Antibody swaps against the LRP12 CUB domain

The target is the CUB domain of low-density lipoprotein receptor-related protein 12 from Pongo abelii.

Target sequence, whose residues carry no prefix: CGETPEQIRAPSGIITSPGWPSEYPAKINCSWFIRANPGEIITISFQDFDIQGSRRCNLDWLTIETYKNIESYRACGSTIPPPYISSQDHIWIRFHSDDNISRKGFRLAYFSG

Starting antibody Fv, with heavy (H:) and light (L:) chains each numbered sequentially: VH: QVQLVQSGAEVKKPGSSVKVSCKASGGTLSLYAISWVRQAPGQGLEWMGWIGRFFDATNYAQKFQGRVIITADESSNTAYMELNSLKSEDTAVYYCAKKPKIGYYDDSNYFASALDIWGQGTMVTVSS VL: DIVLTQTPLSLPVSLGDQASISCRSSQSLLSSNGNTYLHWYLQKPGQSPKLLIYKVSNRDSGVPDRFSGSGSGTDFTLKISRVEAEDLGVYFCSQVNSDGLITFGAGTKLELK

Predicted structure:
């Protein structure tokens, strides 16, 4: 985790919150930028998901963003989200925790194709 | 606070190219998406594109696709906008402007954020 | 593409007047995440634009509270409760569309009578 995203070009892989399956640290910002080949899309499958819940996911959260065909996806809580399918050949996954309660975090698999 | 300082005014002939620089101070340029916006004399603002070095990505407005090249040099903390095949209607003030720091996390979509700091502008005059 | 229409194009005022500037979008600017990415900039004479208000109603750091933004969907308003000399200049609204394209209104020139 840090100020800049981890760059990902591999066509598939696993991303977890820091410390998974243990609780994620407080006050962290992590991000991953996945770029596929032109014309491909990226599918995300959540295998584990437990992020501190809040009414608008404004305390701890995971988002997925794109810079072409701007998309916004935001999740928190303990329910495993349905698969996410991008409309673009890239996504930026961001994870944020505040200075309070931490949970187990997440484990996701991605595939570009 | 980050400041953006641009290169000086340029006078160019039609058909030539111009490359405008935008140097960041008070911060590391690679931590920001940098946009280029131009303003023809007496006209409004026209977005040209942006570069996000941290994403290894550029995004260009359709009007400029094929004529504009936006780059960044991390070692000099400088972004560049090159506009090719200049025409008289390209006479304008060219601004660089940045989005918020990518390490600053809020609940908004980063790519839809406002341009919070602008450079002083670079006048480019294209005349025969 | 999305067109932003500002009215009026010129707004003559006396110092101390209330001023109101309209920005109308050809399409709703409400994003799927509930945010509206409509921003206001002020360009004072001889200067570069400066961010004034972001996401409809949020004042940028250092912007006086005599500036307020409001609106939703397609209709947005910037108000200045008491115009001061440093408020003179051209006001631009802007938006980021689903393709990541930034567009600007034509501007409203706030000038002395």
């Amino acid at each position: 985790c840090g100020e800049t995203p981890e760059q990902i070009r591999a066509p598939s892989g696993i991303i977890t919150s820091p410390g998974w399956p243990s609780e994620y640290p407080a006050k962290i910002n992590c991000s991953w930028f996945i770029r596929a080949n032109p014309g491909e899309i990226i599918t995300i499958s959540f295998q584990d998901f437990d992020i501190q819940g809040s009414r608008r996911c404004n305390l701890d959260w995971l988002t997925i963003e794109t810079y072409k065909n701007i998309e916004s996806y935001r999740a928190c809580g303990s329910t495993i989200p349905p698969p996410y399918i991008s409309s673009q050949d890239h996504i930026w996954i961001r994870f944020h925790s505040d200075d309070n309660i931490s949970r187990k975090g997440f484990r996701l698999a991605y595939f570009s194709g | 606070q980050v400041q953006l300082v641009q290169s000086g005014a340029e006078v160019k002939k039609p058909g030539s190219s111009v490359k405008v620089s935008c140097k960041a101070s008070g911060g590391t340029l690679s931590l920001y998406a940098i946009s280029w916006v131009r303003q023809a004399p007496g006209q409004g603002l026209e977005w040209m594109g942006w570069i996000g070095r941290f994403f290894d990505a550029t995004n260009y407005a359709q009007k400029f696709q094929g004529r504009v090249i936006i780059t960044a040099d991390e070692s000099s903390n400088t972004a560049y906008m090159e506009l090719n095949s200049l025409k008289s209607e390209d006479t304008a003030v060219y601004y660089c402007a940045k989005k918020p720091k990518i390490g600053y996390y809020d609940d908004s979509n980063y790519f839809a954020s406002a341009l919070d700091i602008w450079g002083q502008g670079t006048m480019v005059t294209v005349s025969s | 593409d999305i067109v932003l229409t500002q009215t009026p194009l010129s707004l003559p005022v006396s110092l101390g007047d209330q001023a109101s500037i309209s920005c109308r979008s050809s399409q709703s600017l409400l994003s799927s995440n509930g945010n509206t990415y409509l921003h206001w900039y002020l360009q004072k004479p001889g200067q570069s634009p400066k961010l004034l208000i972001y996401k409809v109603s949020n004042r940028d750091s250092g912007v006086p509270d005599r500036f307020s933004g409001s609106g939703s969907g397609t209709d947005f308003t910037l108000k200045i409760s008491r115009v001061e000399a440093e408020d003179l200049g051209v006001y631009f609204c802007s938006q980021v569309n689903s393709d990541g394209l930034i567009t600007f209104g034509a501007g409203t020139k706030l000038e002395l009578k």

All structures and outcomes here are computed predictions, untested by experiment.

The first mutant, L:G100L, ranks better than the start and becomes the current lead. The glycine in CDR-L3 only grazes Y67 and I70, whereas leucine lies along the target loop from Y67 to I70, probably filling space that glycine leaves empty. Elsewhere, H:N109 and L:Y37 gain contacts with I70, while the H:D56 salt bridge to R9 and the L:S98 hydrogen bond to N69 are lost.

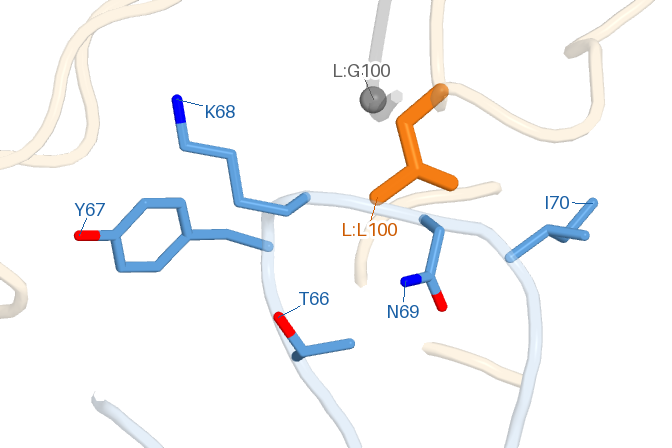
L:G100L beside target residues T66 to I70, with the old side chain gray, the new one orange and the target's residues blue. These views use one predicted model apiece and draw its polar contacts as dashes; the text counts only contacts that most of the models share.

H:A57H+H:G103R is predicted to weaken binding greatly. In the lead, H:A57 in CDR-H2 rests against Y67, and H:G103 in CDR-H3 brushes E3. The mutant cannot be placed reliably on the target. Larger side chains may crowd these spots, but either swap could be responsible.

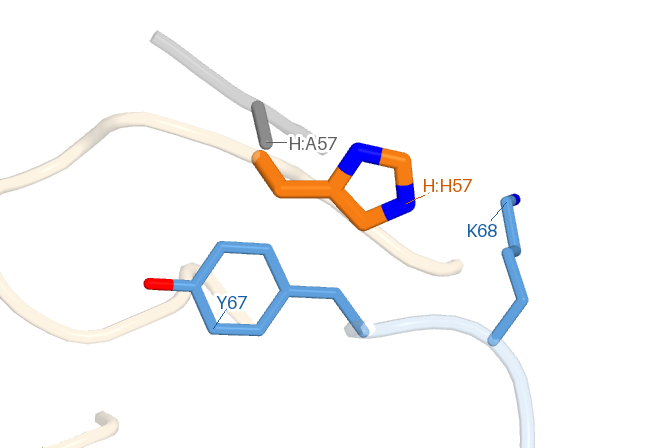
H:A57H with target residues Y67 and K68.

L:N97D+L:S98E ranks far worse than the lead. Both CDR-L3 positions behave as before: L:D97 skims I70, and L:E98 keeps the backbone hydrogen bond to it. The contacts do not explain the drop, though two new negative charges near a hydrophobic residue may be costly.

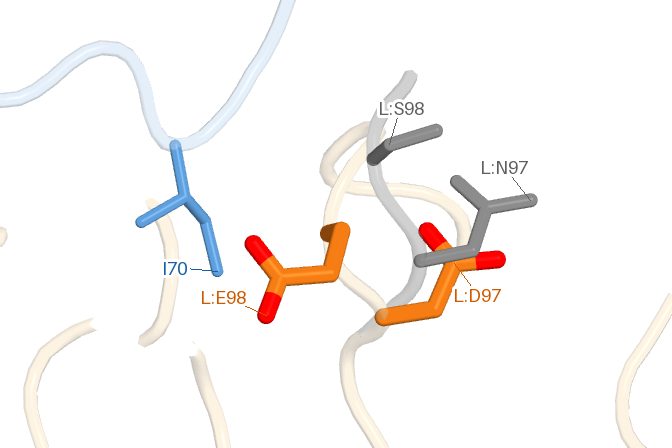
L:N97D+L:S98E with target residue I70.

With H:Y110L+L:S98E, the antibody is less likely to bind, by the model. Leucine in CDR-H3 retains the tyrosine's backbone hydrogen bond to E65 and its contact with W92, and adds packing against E65 and R94. L:E98 again holds the I70 backbone. CDR-H2 rearranges, however: H:F55 loses F33, R35 and Y67, while its neighbors pick up F33 and W92. That exchange or the glutamate could account for the loss.

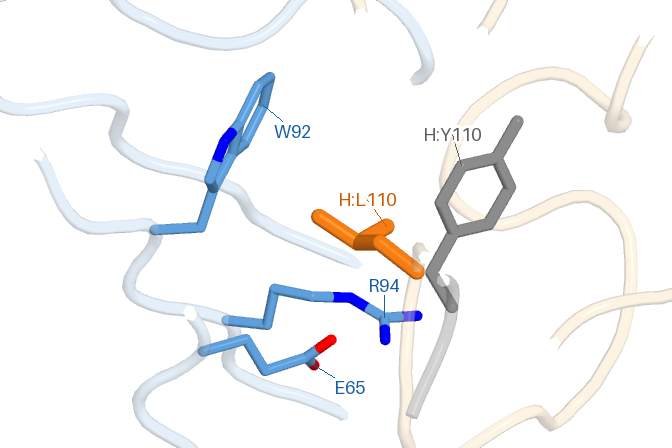
H:Y110L with target residues E65, W92 and R94.

H:G52V ranks about the same as the lead and is not kept. Neither glycine nor valine makes lasting contact with the target from this CDR-H2 position, and a new contact between nearby H:F55 and P5 brings no clear benefit.

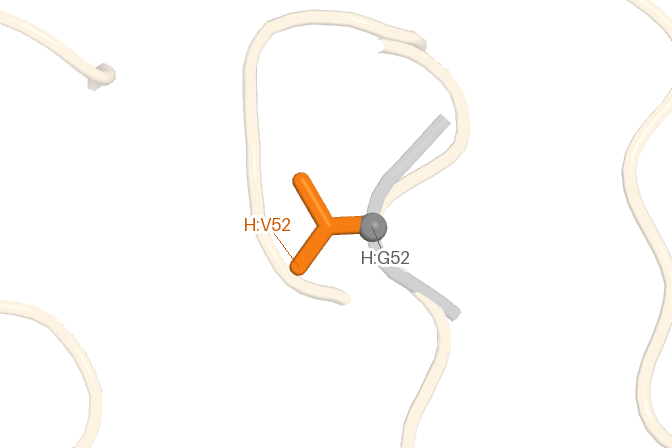
H:G52V, with no target residue close enough to draw.

Predicted binding weakens sharply with H:W50D+L:Y37V. In the lead, H:W50 in CDR-H2 sits against Y67, and L:Y37 in CDR-L1 against I70. With both rings replaced, the model finds no convincing complex. Lost hydrophobic packing is a plausible cause, although the two swaps cannot be separated.

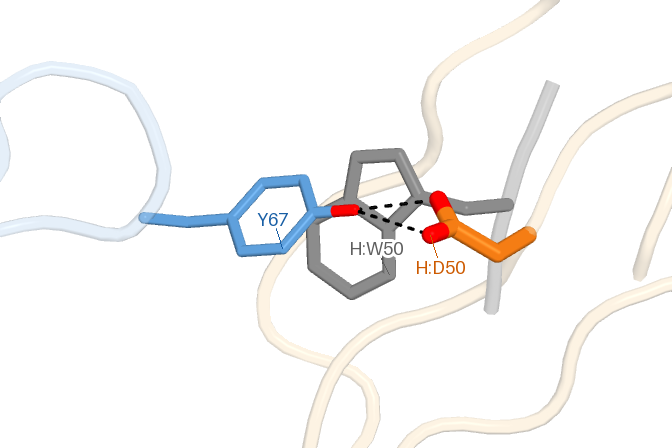
H:W50D with target residue Y67.

H:Y104S leaves predicted binding essentially unchanged. Neither residue engages the target steadily from this CDR-H3 position, which suggests that the ring contributes little in this lead. L:S31 gains a contact with I70, but the swap is not carried forward.

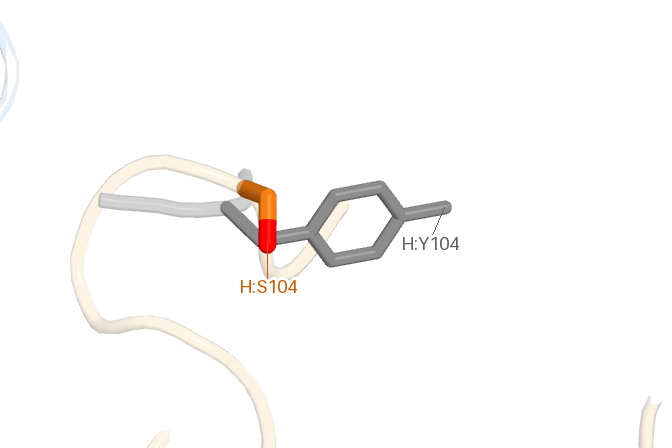
H:Y104S, with no target residue within drawing range.

H:S108N ranks far worse. The serine in CDR-H3 makes a backbone hydrogen bond to R94, while the asparagine mutant has no dependable binding position. The old contact does not explain why one small polar residue substitutes so poorly for another.

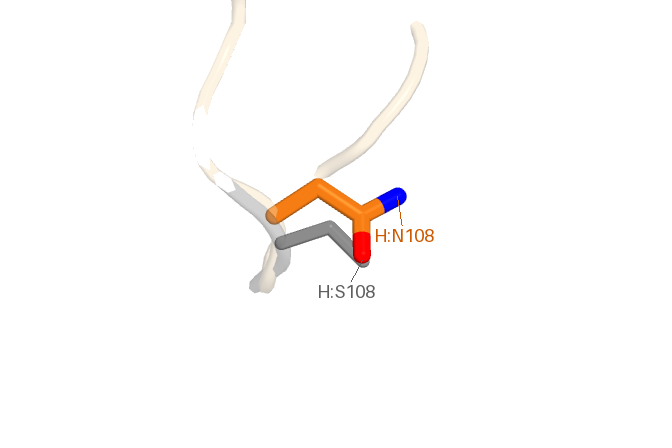
H:S108N, with no target residue near enough to show.

By the model, H:N109G+H:F111T is much less likely to bind. In the lead's CDR-H3, H:N109 leans on E65 and hydrogen bonds to the I70 backbone, and H:F111 nestles among T66, Y67 and W92. The mutant's placement is uncertain. Glycine removes a polar side chain and threonine cannot cover as much surface as a phenyl ring, so either loss may matter.

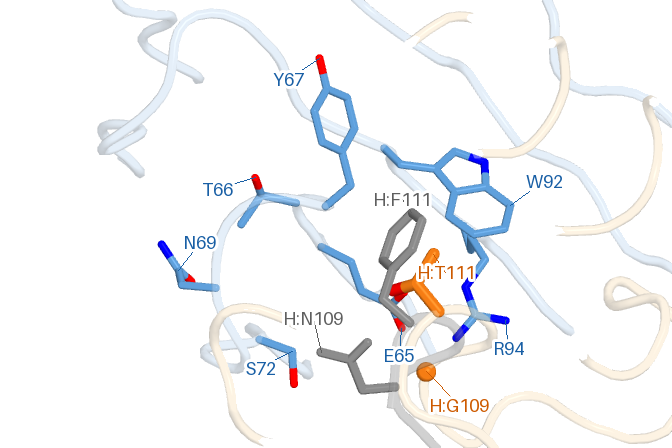
H:N109G+H:F111T laid onto the earlier design's pose, with target residues including E65, T66, Y67 and W92.

H:F111H on its own is predicted to weaken binding severely. The packing against T66, Y67 and W92 gives way to a complex the model cannot settle on. Histidine keeps a ring but is smaller and more polar, suggesting that this aromatic patch needs phenylalanine's hydrophobic surface.

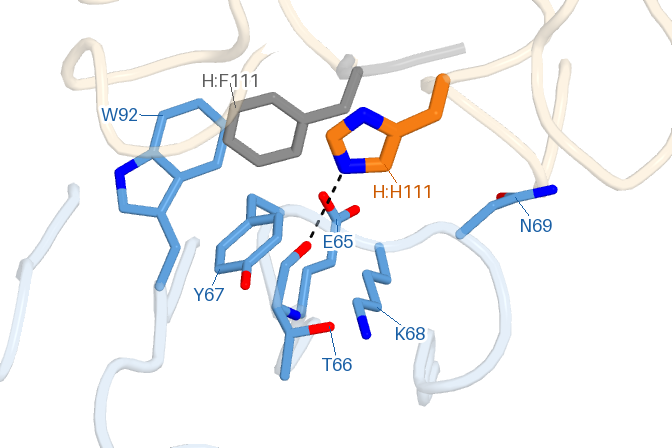
H:F111H with target residues E65 to N69 and W92.

H:S108G ranks level with the lead, so serine stays. Glycine gives up the backbone bond to R94 and only brushes E65. New contacts may compensate: H:L31 with E3, H:Y105 with R74 and H:N109 with I70. The serine side chain appears dispensable, so losing its hydroxyl is unlikely to explain the asparagine result.

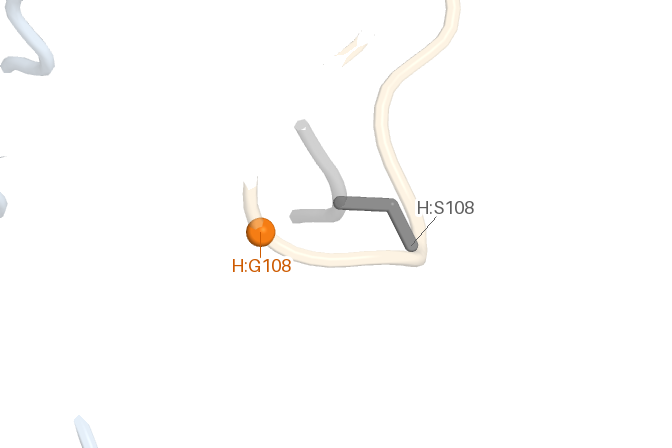
H:S108G, with no target residue close enough to appear.

H:I102Q makes binding far less likely, by the model. The isoleucine in CDR-H3 lightly touches E3, P5 and W92, whereas glutamine settles against R94. A polar amide may be a poor match for the nonpolar surfaces of P5 and W92. Even a residue with faint contacts can be hard to replace.

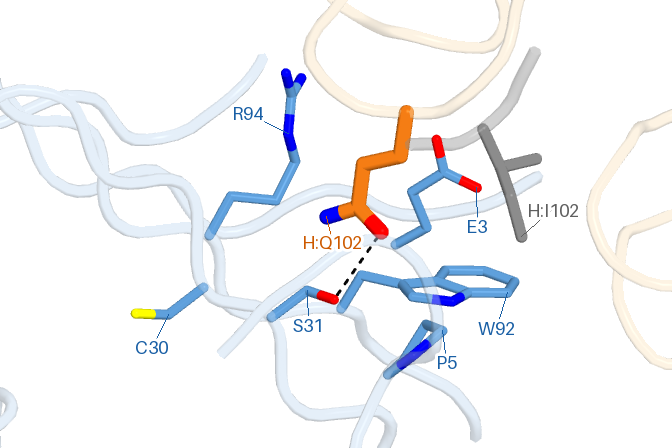
H:I102Q with target residues including E3, P5, W92 and R94.

H:S108P+H:F111Y ranks far worse and yields no trustworthy complex. Proline restricts the backbone where serine bonded to R94, and tyrosine adds a hydroxyl where phenylalanine fitted against T66, Y67 and W92. Either could disturb the fit of CDR-H3.

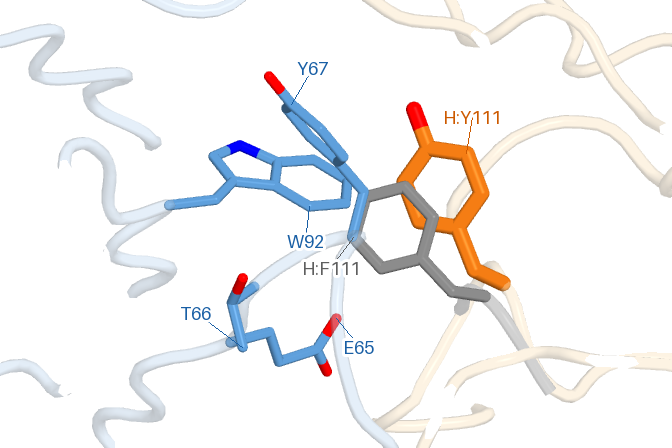
H:F111Y laid onto the earlier design's pose, with target residues E65, T66, Y67 and W92.

For H:W50S+L:G34D, the model predicts much weaker binding. Serine removes the ring that meets Y67, while aspartate adds a charge at a CDR-L1 position with no regular target contact. The bound arrangement is again uncertain. Both mutants lacking H:W50 fare badly, which points toward the tryptophan, but neither tests it alone.

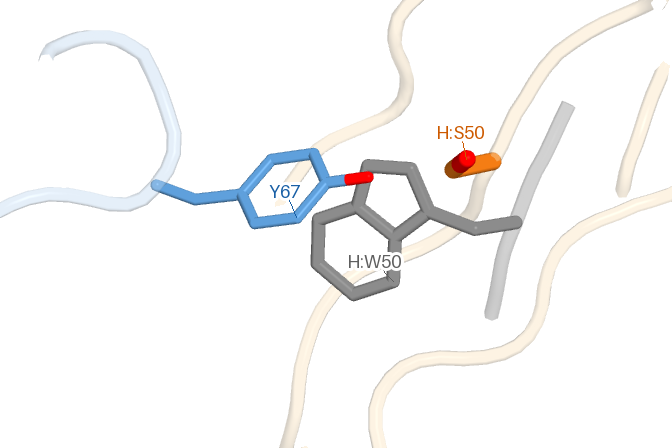
H:W50S with target residue Y67.

H:S108K+L:L101N is predicted to strengthen binding greatly and becomes the current lead. Where serine made a backbone bond to R94, lysine lies against W61, T63 and R74 and hydrogen bonds to N58 and the R56 backbone. Its long hydrocarbon stem suits packing and its amino tip donates hydrogen bonds, which may outweigh repulsion from the positive R74. In CDR-L3, neither L:L101 nor L:N101 holds a steady target contact. Elsewhere, H:Y104 gains E3, L:S32 gains a backbone bond to R74, and L:Y37 loses I70. The contacts make lysine a plausible contributor, but the gain belongs to the pair.

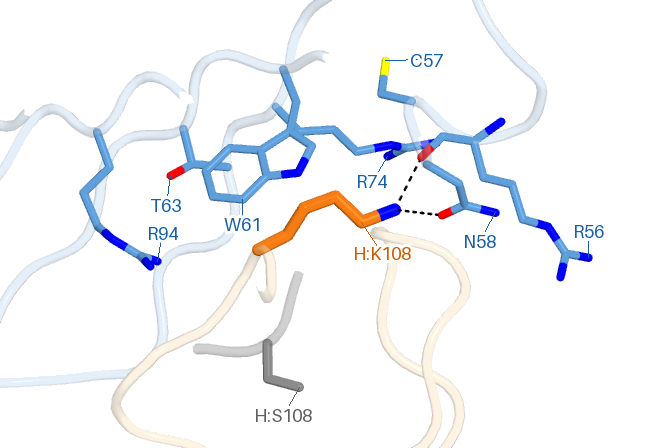
H:S108K with target residues including R56, N58, W61, T63 and R74.

The best design overall carries L:G100L+H:S108K+L:L101N. It ranks far better than the start, and its interface is predicted with confidence.

Final sequence: VH: QVQLVQSGAEVKKPGSSVKVSCKASGGTLSLYAISWVRQAPGQGLEWMGWIGRFFDATNYAQKFQGRVIITADESSNTAYMELNSLKSEDTAVYYCAKKPKIGYYDDKNYFASALDIWGQGTMVTVSS VL: DIVLTQTPLSLPVSLGDQASISCRSSQSLLSSNGNTYLHWYLQKPGQSPKLLIYKVSNRDSGVPDRFSGSGSGTDFTLKISRVEAEDLGVYFCSQVNSDLNITFGAGTKLELK

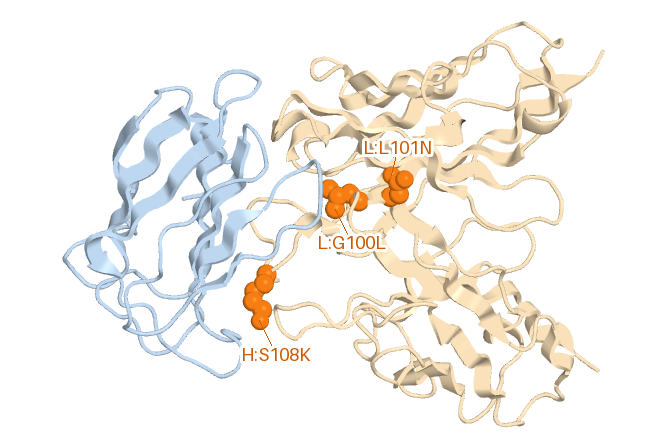
The final complex, with the target pale blue, the binder pale orange and the side chains that differ from the start as orange spheres.

The predictions favor a binder that covers the target's Y67 and W92 with aromatic and other hydrophobic side chains. H:F111 and H:F55 touch both in the final design, with H:W50 and the small H:A57 on Y67, and H:Y110 and H:I102 on W92. Single swaps give the clearest support for keeping H:F111 and H:I102, and for leucine over glycine at L:100, along the loop from Y67 to I70.

Around that core, the favored design has a long lysine at H:108 reaching toward R56, N58 and W61, tested only together with L:N101. It also retains the H:K101 salt bridge to E3 and the L:S98 backbone bond to I70. The predictions argue against polar replacements at H:102 and H:111, and against asparagine at H:108. Paired swaps suggest, less firmly, avoiding small polar residues at H:50, added bulk at H:57 and H:103, and acidic side chains at L:97 and L:98.